The target was an NR LBD domain-containing protein from Strongyloidea.

Target sequence: MTSEHVVNLLEKEYQAIQMFVSSMPHIDEISENDIPKLLSRTVFAIMAVRHCYRMAETELVFECGSRVPLTGLPPPFVAFFRRVVEKAPAFKTVVDWEPQSYCALQAMQFFSGNTDSNLLDLHSKAAADHVQSKIVNALKDHCSTAQPNKLARIVEQVGI

Starting minibinder, 82 residues: SPNEDFKEMLKELVLEIKEFYKKAKKGNKKEKKEMKRLMKKIIKLLKKTGFTGDPYKFLSKLLKEEAGIDLSPEEIEKIVKN

Folding the sequences together gives this model.
Amino acid sequence: MTSEHVVNLLEKEYQAIQMFVSSMPHIDEISENDIPKLLSRTVFAIMAVRHCYRMAETELVFECGSRVPLTGLPPPFVAFFRRVVEKAPAFKTVVDWEPQSYCALQAMQFFSGNTDSNLLDLHSKAAADHVQSKIVNALKDHCSTAQPNKLARIVEQVGI
Amino acid sequence: SPNEDFKEMLKELVLEIKEFYKKAKKGNKKEKKEMKRLMKKIIKLLKKTGFTGDPYKFLSKLLKEEAGIDLSPEEIEKIVKN
């Protein structure tokens, strides 16, 4: 597999993430000019969540369905995807992988791009902060009472 | 951070371009073509993601810093546009 081929796969993943973001609840509260700014800061964090979700074994599964072991990747991509492969087992243990959790984790990554006071206008910044709080509360409600620190472990995993 | 991971990925891609460049300078037309295709894909990805405001200037700087390749932004633009 060539580096050109992997760059094409990343482009397809980016397009899928754009579609996901455009369909998120409350996305209309963010100005259209600010959505690309948030996405450009967070797309690779969102890709990491999506790859953790899709991995069934130690192989990466790209959006198009291509299955690639780490040994099949060209050198430029190995470090990033090794981190994904190494974190996925622990991440899968903590996350129940129901659709709500998967969608919430991606959305949480997207809105976490709201870290620079000058990146977004004041309305978009306030809206992004508010939506992020809603996502955290929804995850808290979703998490089992038998694992009271589950949310903190999920947040720690996605914050890398 | 994810942006730092992407920047490191770009540095490694530039090192791969360096190897194509060395062979292209020896007259290898296949490696020259592969270099052009990879540069074109990197520029497209940089434009699409909005990672930088000036993809040609960014790649020109990265080629100089990581690979010791002196290509101006204008020369890169010519290469990727054929």

Every structure and binding outcome that follows came from computation, and none was measured.

We began with p.Asp5Ile, in the binder's first helix, where Asp5 lay against the target's Phe80 and formed a salt bridge with its Arg83. Grafting this mutation onto the baseline, meaning the best design so far, greatly loosened its predicted grip. The mutant had no reliable pose and was set aside. Isoleucine cannot pair with arginine, so the missing charge was a plausible cause.

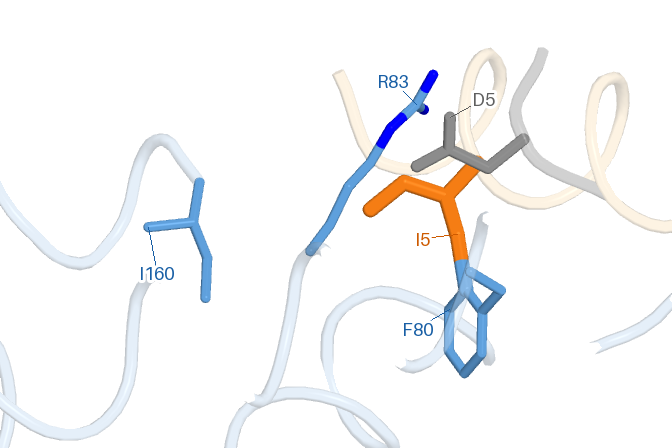
Here p.Asp5Ile is shown by the target's Phe80 and Arg83, with the old side chain gray, the new one orange and target residues blue. Only one of the repeated predictions is pictured each time, with dashes for its possible hydrogen bonds; the discussion ignores those that don't recur across predictions.

In the second helix, p.Leu45Ile changed a leucine that rested on the target's Val7. Relative to the baseline, this mutant was predicted to bind worse. Ile45 only grazed the target's Val7, Leu10 and Glu11, and the binder's Lys41 stopped packing against target Asn8. Isoleucine is just as greasy but branches closer to the backbone, so shape was the likely problem.

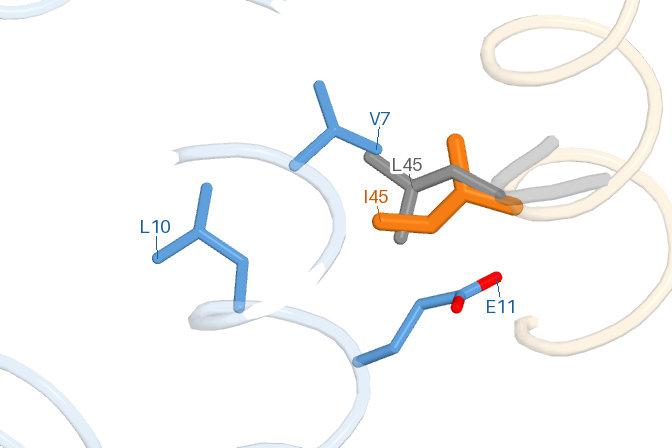
The p.Leu45Ile site is shown with the target's Val7, Leu10 and Glu11.

Then came p.Pro2Ile, p.Glu16Phe and p.Thr49Ser together. In the first helix, Pro2 touched the target's Phe44 and Ala45, and Glu16 hydrogen-bonded to its Ser3; in the second, Thr49 leaned on its Tyr14. This variant was predicted to be a much weaker binder than the baseline, and it could not be placed with confidence. Phenylalanine cannot keep that hydrogen bond and serine offers less packing surface, but no single mutation could be blamed.

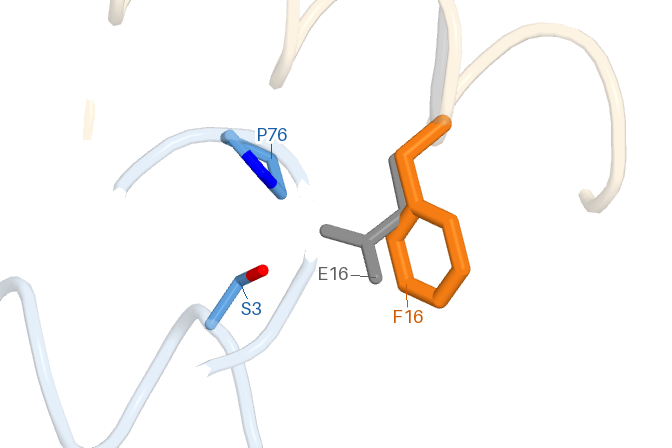
The p.Glu16Phe change is overlaid on the baseline pose, near the target's Ser3 and Pro76.

With p.Asp5Val we returned to the aspartate that met the target's Phe80 and Arg83. Adding it to the baseline sharply weakened the modelled hold and left no dependable pose. Valine, like isoleucine, is uncharged and branched at the beta carbon. Either the lost salt bridge or a poor fit in the helix could have explained both results.

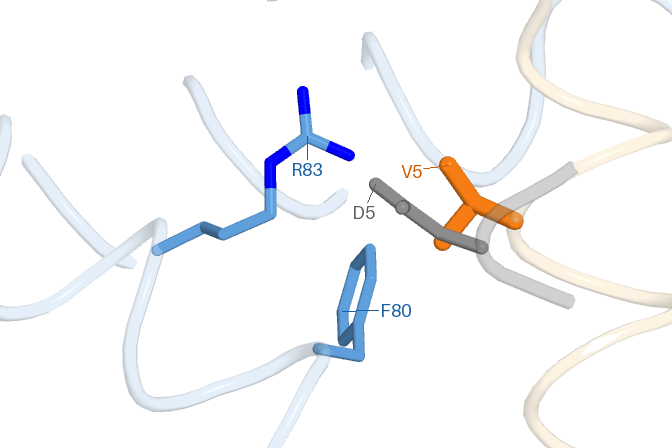
The p.Asp5Val site is drawn beside the target's Phe80 and Arg83.

The mutation p.Leu13Ile altered a first-helix leucine nestled against the target's Pro76 and Phe77. Compared with the baseline, the mutant was expected to bind far worse, and its position on the target was uncertain. Merely moving a methyl group had been enough, which suggested that this patch needed leucine's particular shape.

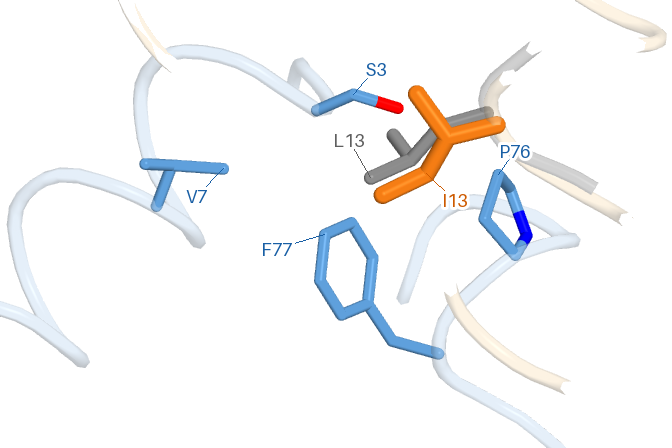
This view places p.Leu13Ile among the target's Ser3, Val7, Pro76 and Phe77.

Another mutant combined p.Met9Lys, p.Leu13Arg and p.Gly50Gln. Met9, in the first helix, lay on the target's Leu10, Phe77 and Phe80, Leu13 covered its Pro76 and Phe77, and Gly50, in a loop, just brushed its Ser40. The variant was a far weaker predicted binder than the baseline, with no trustworthy pose. Burying positive charges against a hydrophobic surface was probably costly, though the glycine replacement may also have contributed.

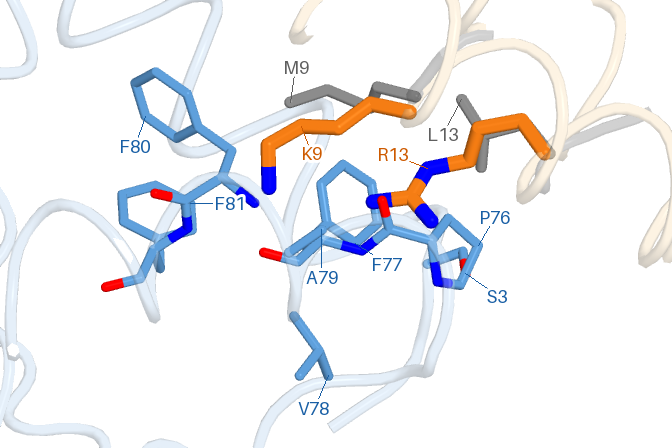
The p.Leu13Arg and p.Met9Lys changes are laid onto the baseline pose, near the target's Pro76, Phe77 and Phe80.

We next saw p.Met9Phe, p.Leu13Ile and p.Leu45Ile, at the residues facing the target's Leu10, Phe77 and Phe80, its Pro76 and Phe77, and its Val7, respectively. Grafting them onto the baseline greatly reduced its computed grip, and no convincing pose emerged. Each isoleucine had already been unfavorable alone, so this said little about phenylalanine at position 9.

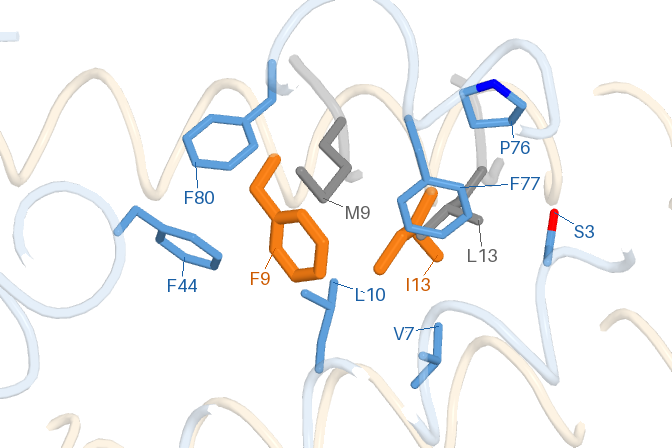
Here p.Met9Phe and p.Leu13Ile appear with the target's Leu10, Pro76, Phe77 and Phe80.

The mutation p.Asp5Glu lengthened the side chain that touched the target's Phe80 and paired with its Arg83. Relative to the baseline, it was expected to bind about the same, and Asp5 stayed. Glu5 preserved both interactions and also packed along Arg83. Set beside isoleucine and valine, this suggested that an acid mattered here more than its exact length.

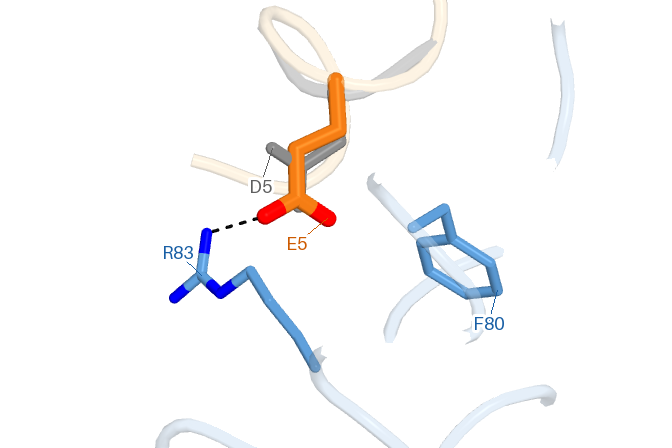
The p.Asp5Glu site is shown next to the target's Phe80 and Arg83.

Then p.Glu12Trp, p.Leu13Tyr and p.Lys41Arg arrived together. In the first helix, Glu12 touched the target's Pro76 and Leu13 its Pro76 and Phe77. In the second, Lys41 ran along its Glu4, Val7 and Asn8, hydrogen-bonding to the last. This variant was modelled as a much weaker binder than the baseline and had no credible pose. Neighboring aromatic rings may have crowded Pro76, but the mutations were not tested separately.

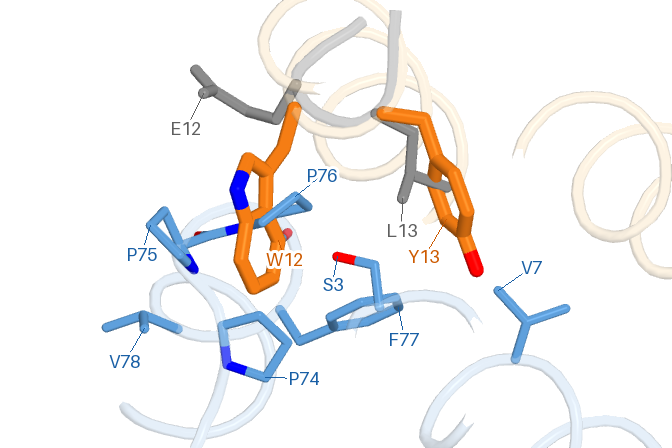
The p.Glu12Trp and p.Leu13Tyr changes are superimposed on the baseline pose, around the target's Pro76 and Phe77.

The pair p.Leu38Tyr and p.Leu45Phe changed the second helix, where Leu38 skimmed the target's Ser3 and Glu4 and Leu45 sat on its Val7. Putting both into the baseline severely loosened its predicted hold, leaving the pose unresolved. One or both rings may have been too bulky to fit against the target's helix.

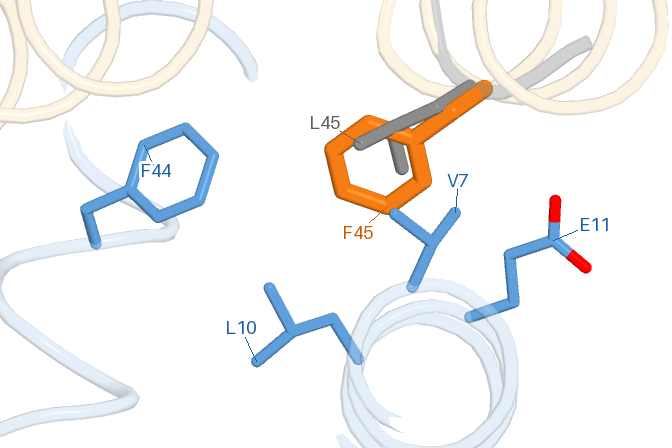
This close-up shows p.Leu45Phe with the target's Val7, Leu10, Glu11 and Phe44.

With p.Glu12Ala, the glutamate resting on the target's Pro76 was trimmed to a methyl group. Against the baseline, this mutant was predicted to bind worse, and it could not be positioned reliably. Alanine suits a helix well, so one reasonable reading was that it was too short to cover the proline.

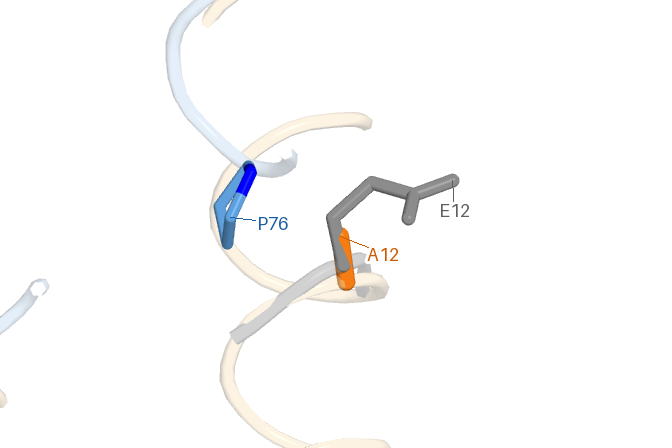
The p.Glu12Ala site is drawn with the target's Pro76.

The next mutant carried p.Glu12Lys, at that same Pro76 contact, and p.Lys44Arg, at a second-helix lysine that packed and formed a salt bridge with the target's Glu11. It was predicted to be a stronger binder than the baseline and took its place. Lys12 still lay on Pro76, consistent with length mattering more there than negative charge. Arg44 still lay on Glu11, though without a salt bridge in this model. The contacts did not explain the gain, and neither mutation could claim it alone.

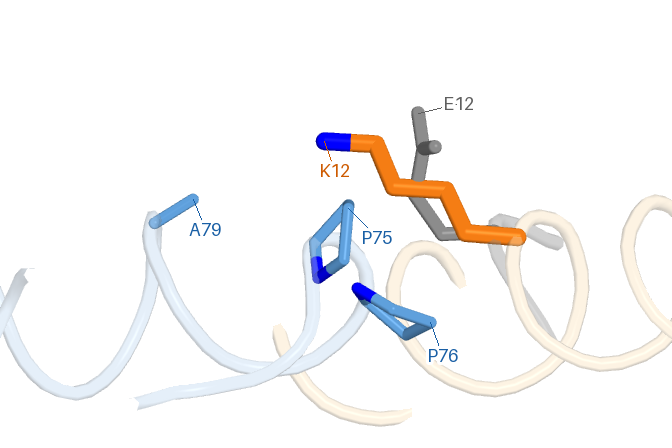
Here p.Glu12Lys is seen beside the target's Pro75, Pro76 and Ala79.

On this baseline, p.Met9Trp replaced a methionine that now contacted the target's Phe77 and Phe80. Grafting it in greatly weakened the computed grip, and no reliable pose was found. Tryptophan can pack well with phenylalanines, but in the middle of this interface its rigid double ring probably lacked room.

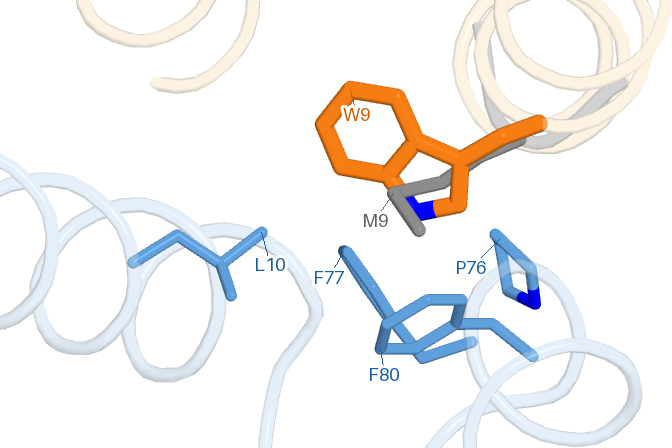
The p.Met9Trp change is laid onto the baseline pose, among the target's Leu10, Pro76, Phe77 and Phe80.

The mutation p.Pro2Trp sat at the start of the first helix, where proline touched the target's Phe44 and Ala45. Relative to the baseline, it was expected to bind far better, and it became the new baseline. Trp2 kept those contacts and reached the target's Ala48, Phe80, Arg83, Val84 and Lys87. The ring apparently filled a largely hydrophobic hollow between target helices that proline had left open, with the carbon chains of the arginine and lysine offering further surface.

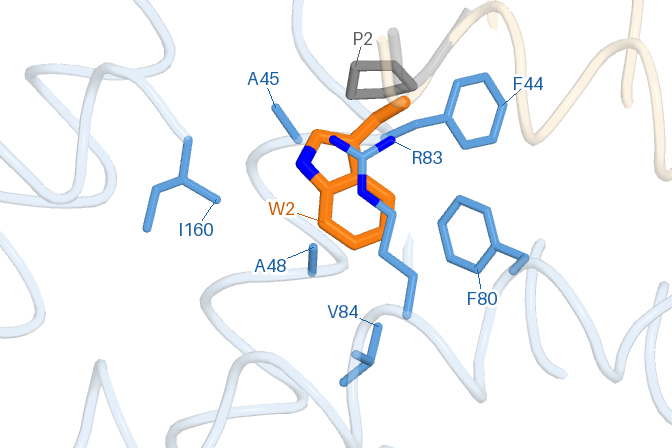
This view shows p.Pro2Trp with the target's Phe44, Ala45, Ala48, Phe80, Arg83 and Val84.

We then had p.Lys25Arg with p.Lys41Ala. Lys25, in the first helix, made no lasting contact with the target, while Lys41 lay along its Glu4, Val7 and Asn8 and hydrogen-bonded to Asn8. This variant was essentially no different from the baseline in predicted binding and was not kept. Arg25 remained out of contact, and Ala41 touched only Val7. The lysine's hydrogen bond thus seemed dispensable, perhaps because water could satisfy both partners.

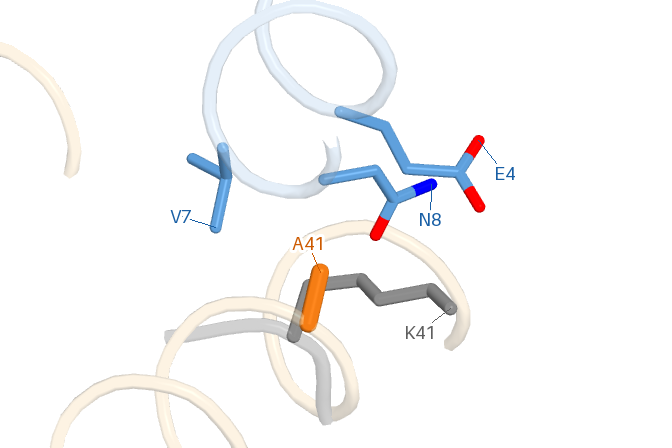
The p.Lys41Ala site appears with the target's Glu4, Val7 and Asn8.

The mutation p.Ile42Leu changed a second-helix residue that only brushed the target's Val7. Introducing it left the baseline's modelled grip about unchanged, so Ile42 remained. Leu42 touched Val7 just as lightly. With so little contact, the branching probably mattered less than it had at positions 13 and 45.

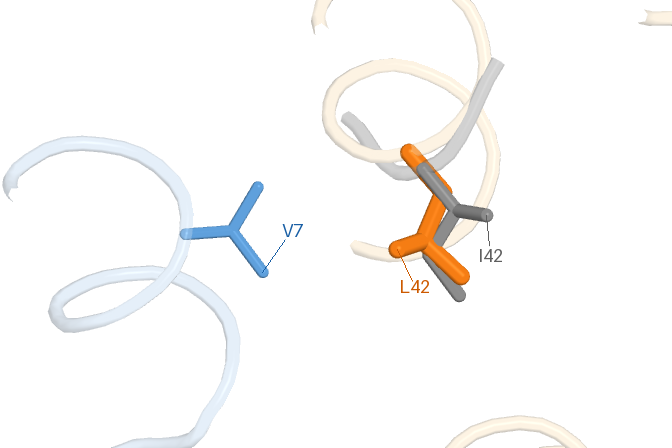
The p.Ile42Leu site is shown near the target's Val7.

Another pair was p.Phe6Leu and p.Thr49Val. Phe6, in the first helix, lay on the target's Phe44, and Thr49 now met both its Tyr14 and Phe44. Compared with the baseline, this mutant was predicted to bind far worse. Leu6 still reached Phe44, but Val49 lost Tyr14 and only grazed the target's Ser40, Val43 and Phe44. The binder's Trp2 lost target Val84 and Lys87, its Met9 traded Leu10 for Phe44, and its Glu16 picked up Pro76. The binder seemed to have shifted and partly unseated its tryptophan, although either mutation could have been responsible.

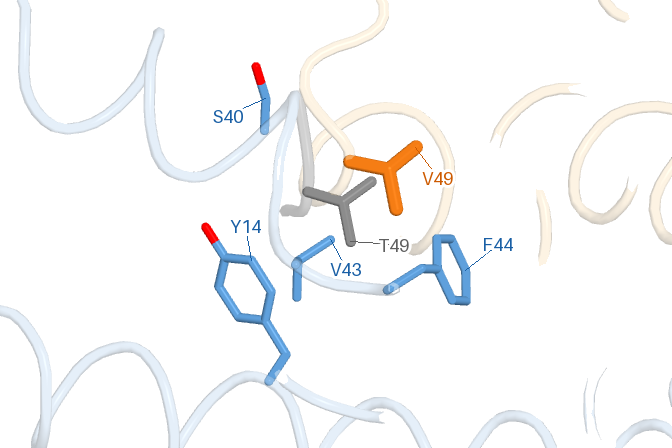
Here p.Thr49Val is drawn with the target's Tyr14, Ser40, Val43 and Phe44.

Then came p.Met9Val, p.Arg37Asn and p.Lys78Glu. Met9 lay on the target's Leu10, Phe77 and Phe80, Arg37 in the second helix packed and formed a salt bridge with its Glu4, and Lys78 in the fourth helix had no persistent contact. This variant was a stronger predicted binder than the baseline and replaced it. Val9 kept Phe77 and Phe80, Asn37 scarcely reached Glu4, and Glu78 stayed out of contact. Meanwhile, the binder's Phe6 gained target Leu10 and Phe77, and its Asn3 hydrogen-bonded to the backbone of target Ser40. The smaller valine may have made room for Phe6, but its effect was never isolated.

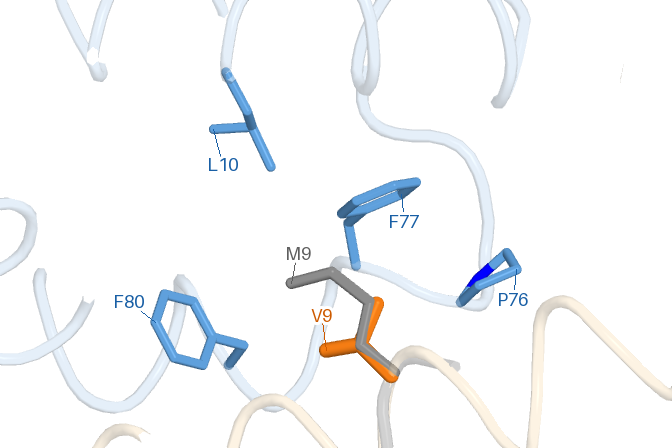
The p.Met9Val site is shown among the target's Leu10, Pro76, Phe77 and Phe80.

That mutant was the best overall, carrying p.Pro2Trp, p.Met9Val, p.Glu12Lys, p.Arg37Asn, p.Lys44Arg and p.Lys78Glu. It was predicted to bind far better than the starting design, with a confidently modelled interface in which Arg44 did form a salt bridge with the target's Glu11.

Final sequence: SWNEDFKEVLKKLVLEIKEFYKKAKKGNKKEKKEMKNLMKKIIRLLKKTGFTGDPYKFLSKLLKEEAGIDLSPEEIEEIVKN

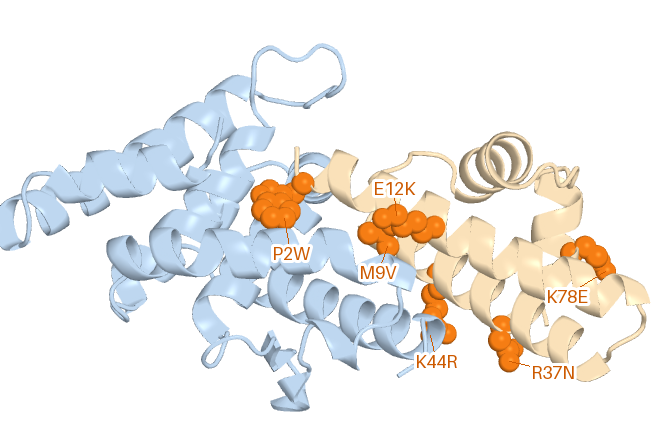
The whole final complex is shown with the target pale blue, the binder pale orange and the side chains that differ from the start as orange spheres.

So what did this target want? The predictions favored a closely fitted hydrophobic face on the binder's first helix. The clearest gain came from tryptophan at position 2, reaching between the target's Phe44, Phe80 and Val84. Alongside it, the best design had phenylalanine at 6, a compact hydrophobic residue at 9 against target Phe77 and Phe80, and leucine at 13 over target Pro76 and Phe77. The models also preferred an acid at 5 for target Arg83 and a long side chain such as lysine at 12 for Pro76.

On the second helix, they favored leucine at 45 against target Val7, while the best design kept a basic residue at 44 facing target Glu11 and threonine at 49 on target Tyr14. Positions 37, 41 and 42 appeared more forgiving. The predictions argued against isoleucine or valine at 5, isoleucine at 13 or 45, tryptophan at 9 and alanine at 12. Less certainly, since the evidence came from combined mutations, they discouraged charges at 9 and 13, aromatic rings at 13 and 45, and changing Phe6 and Thr49 together.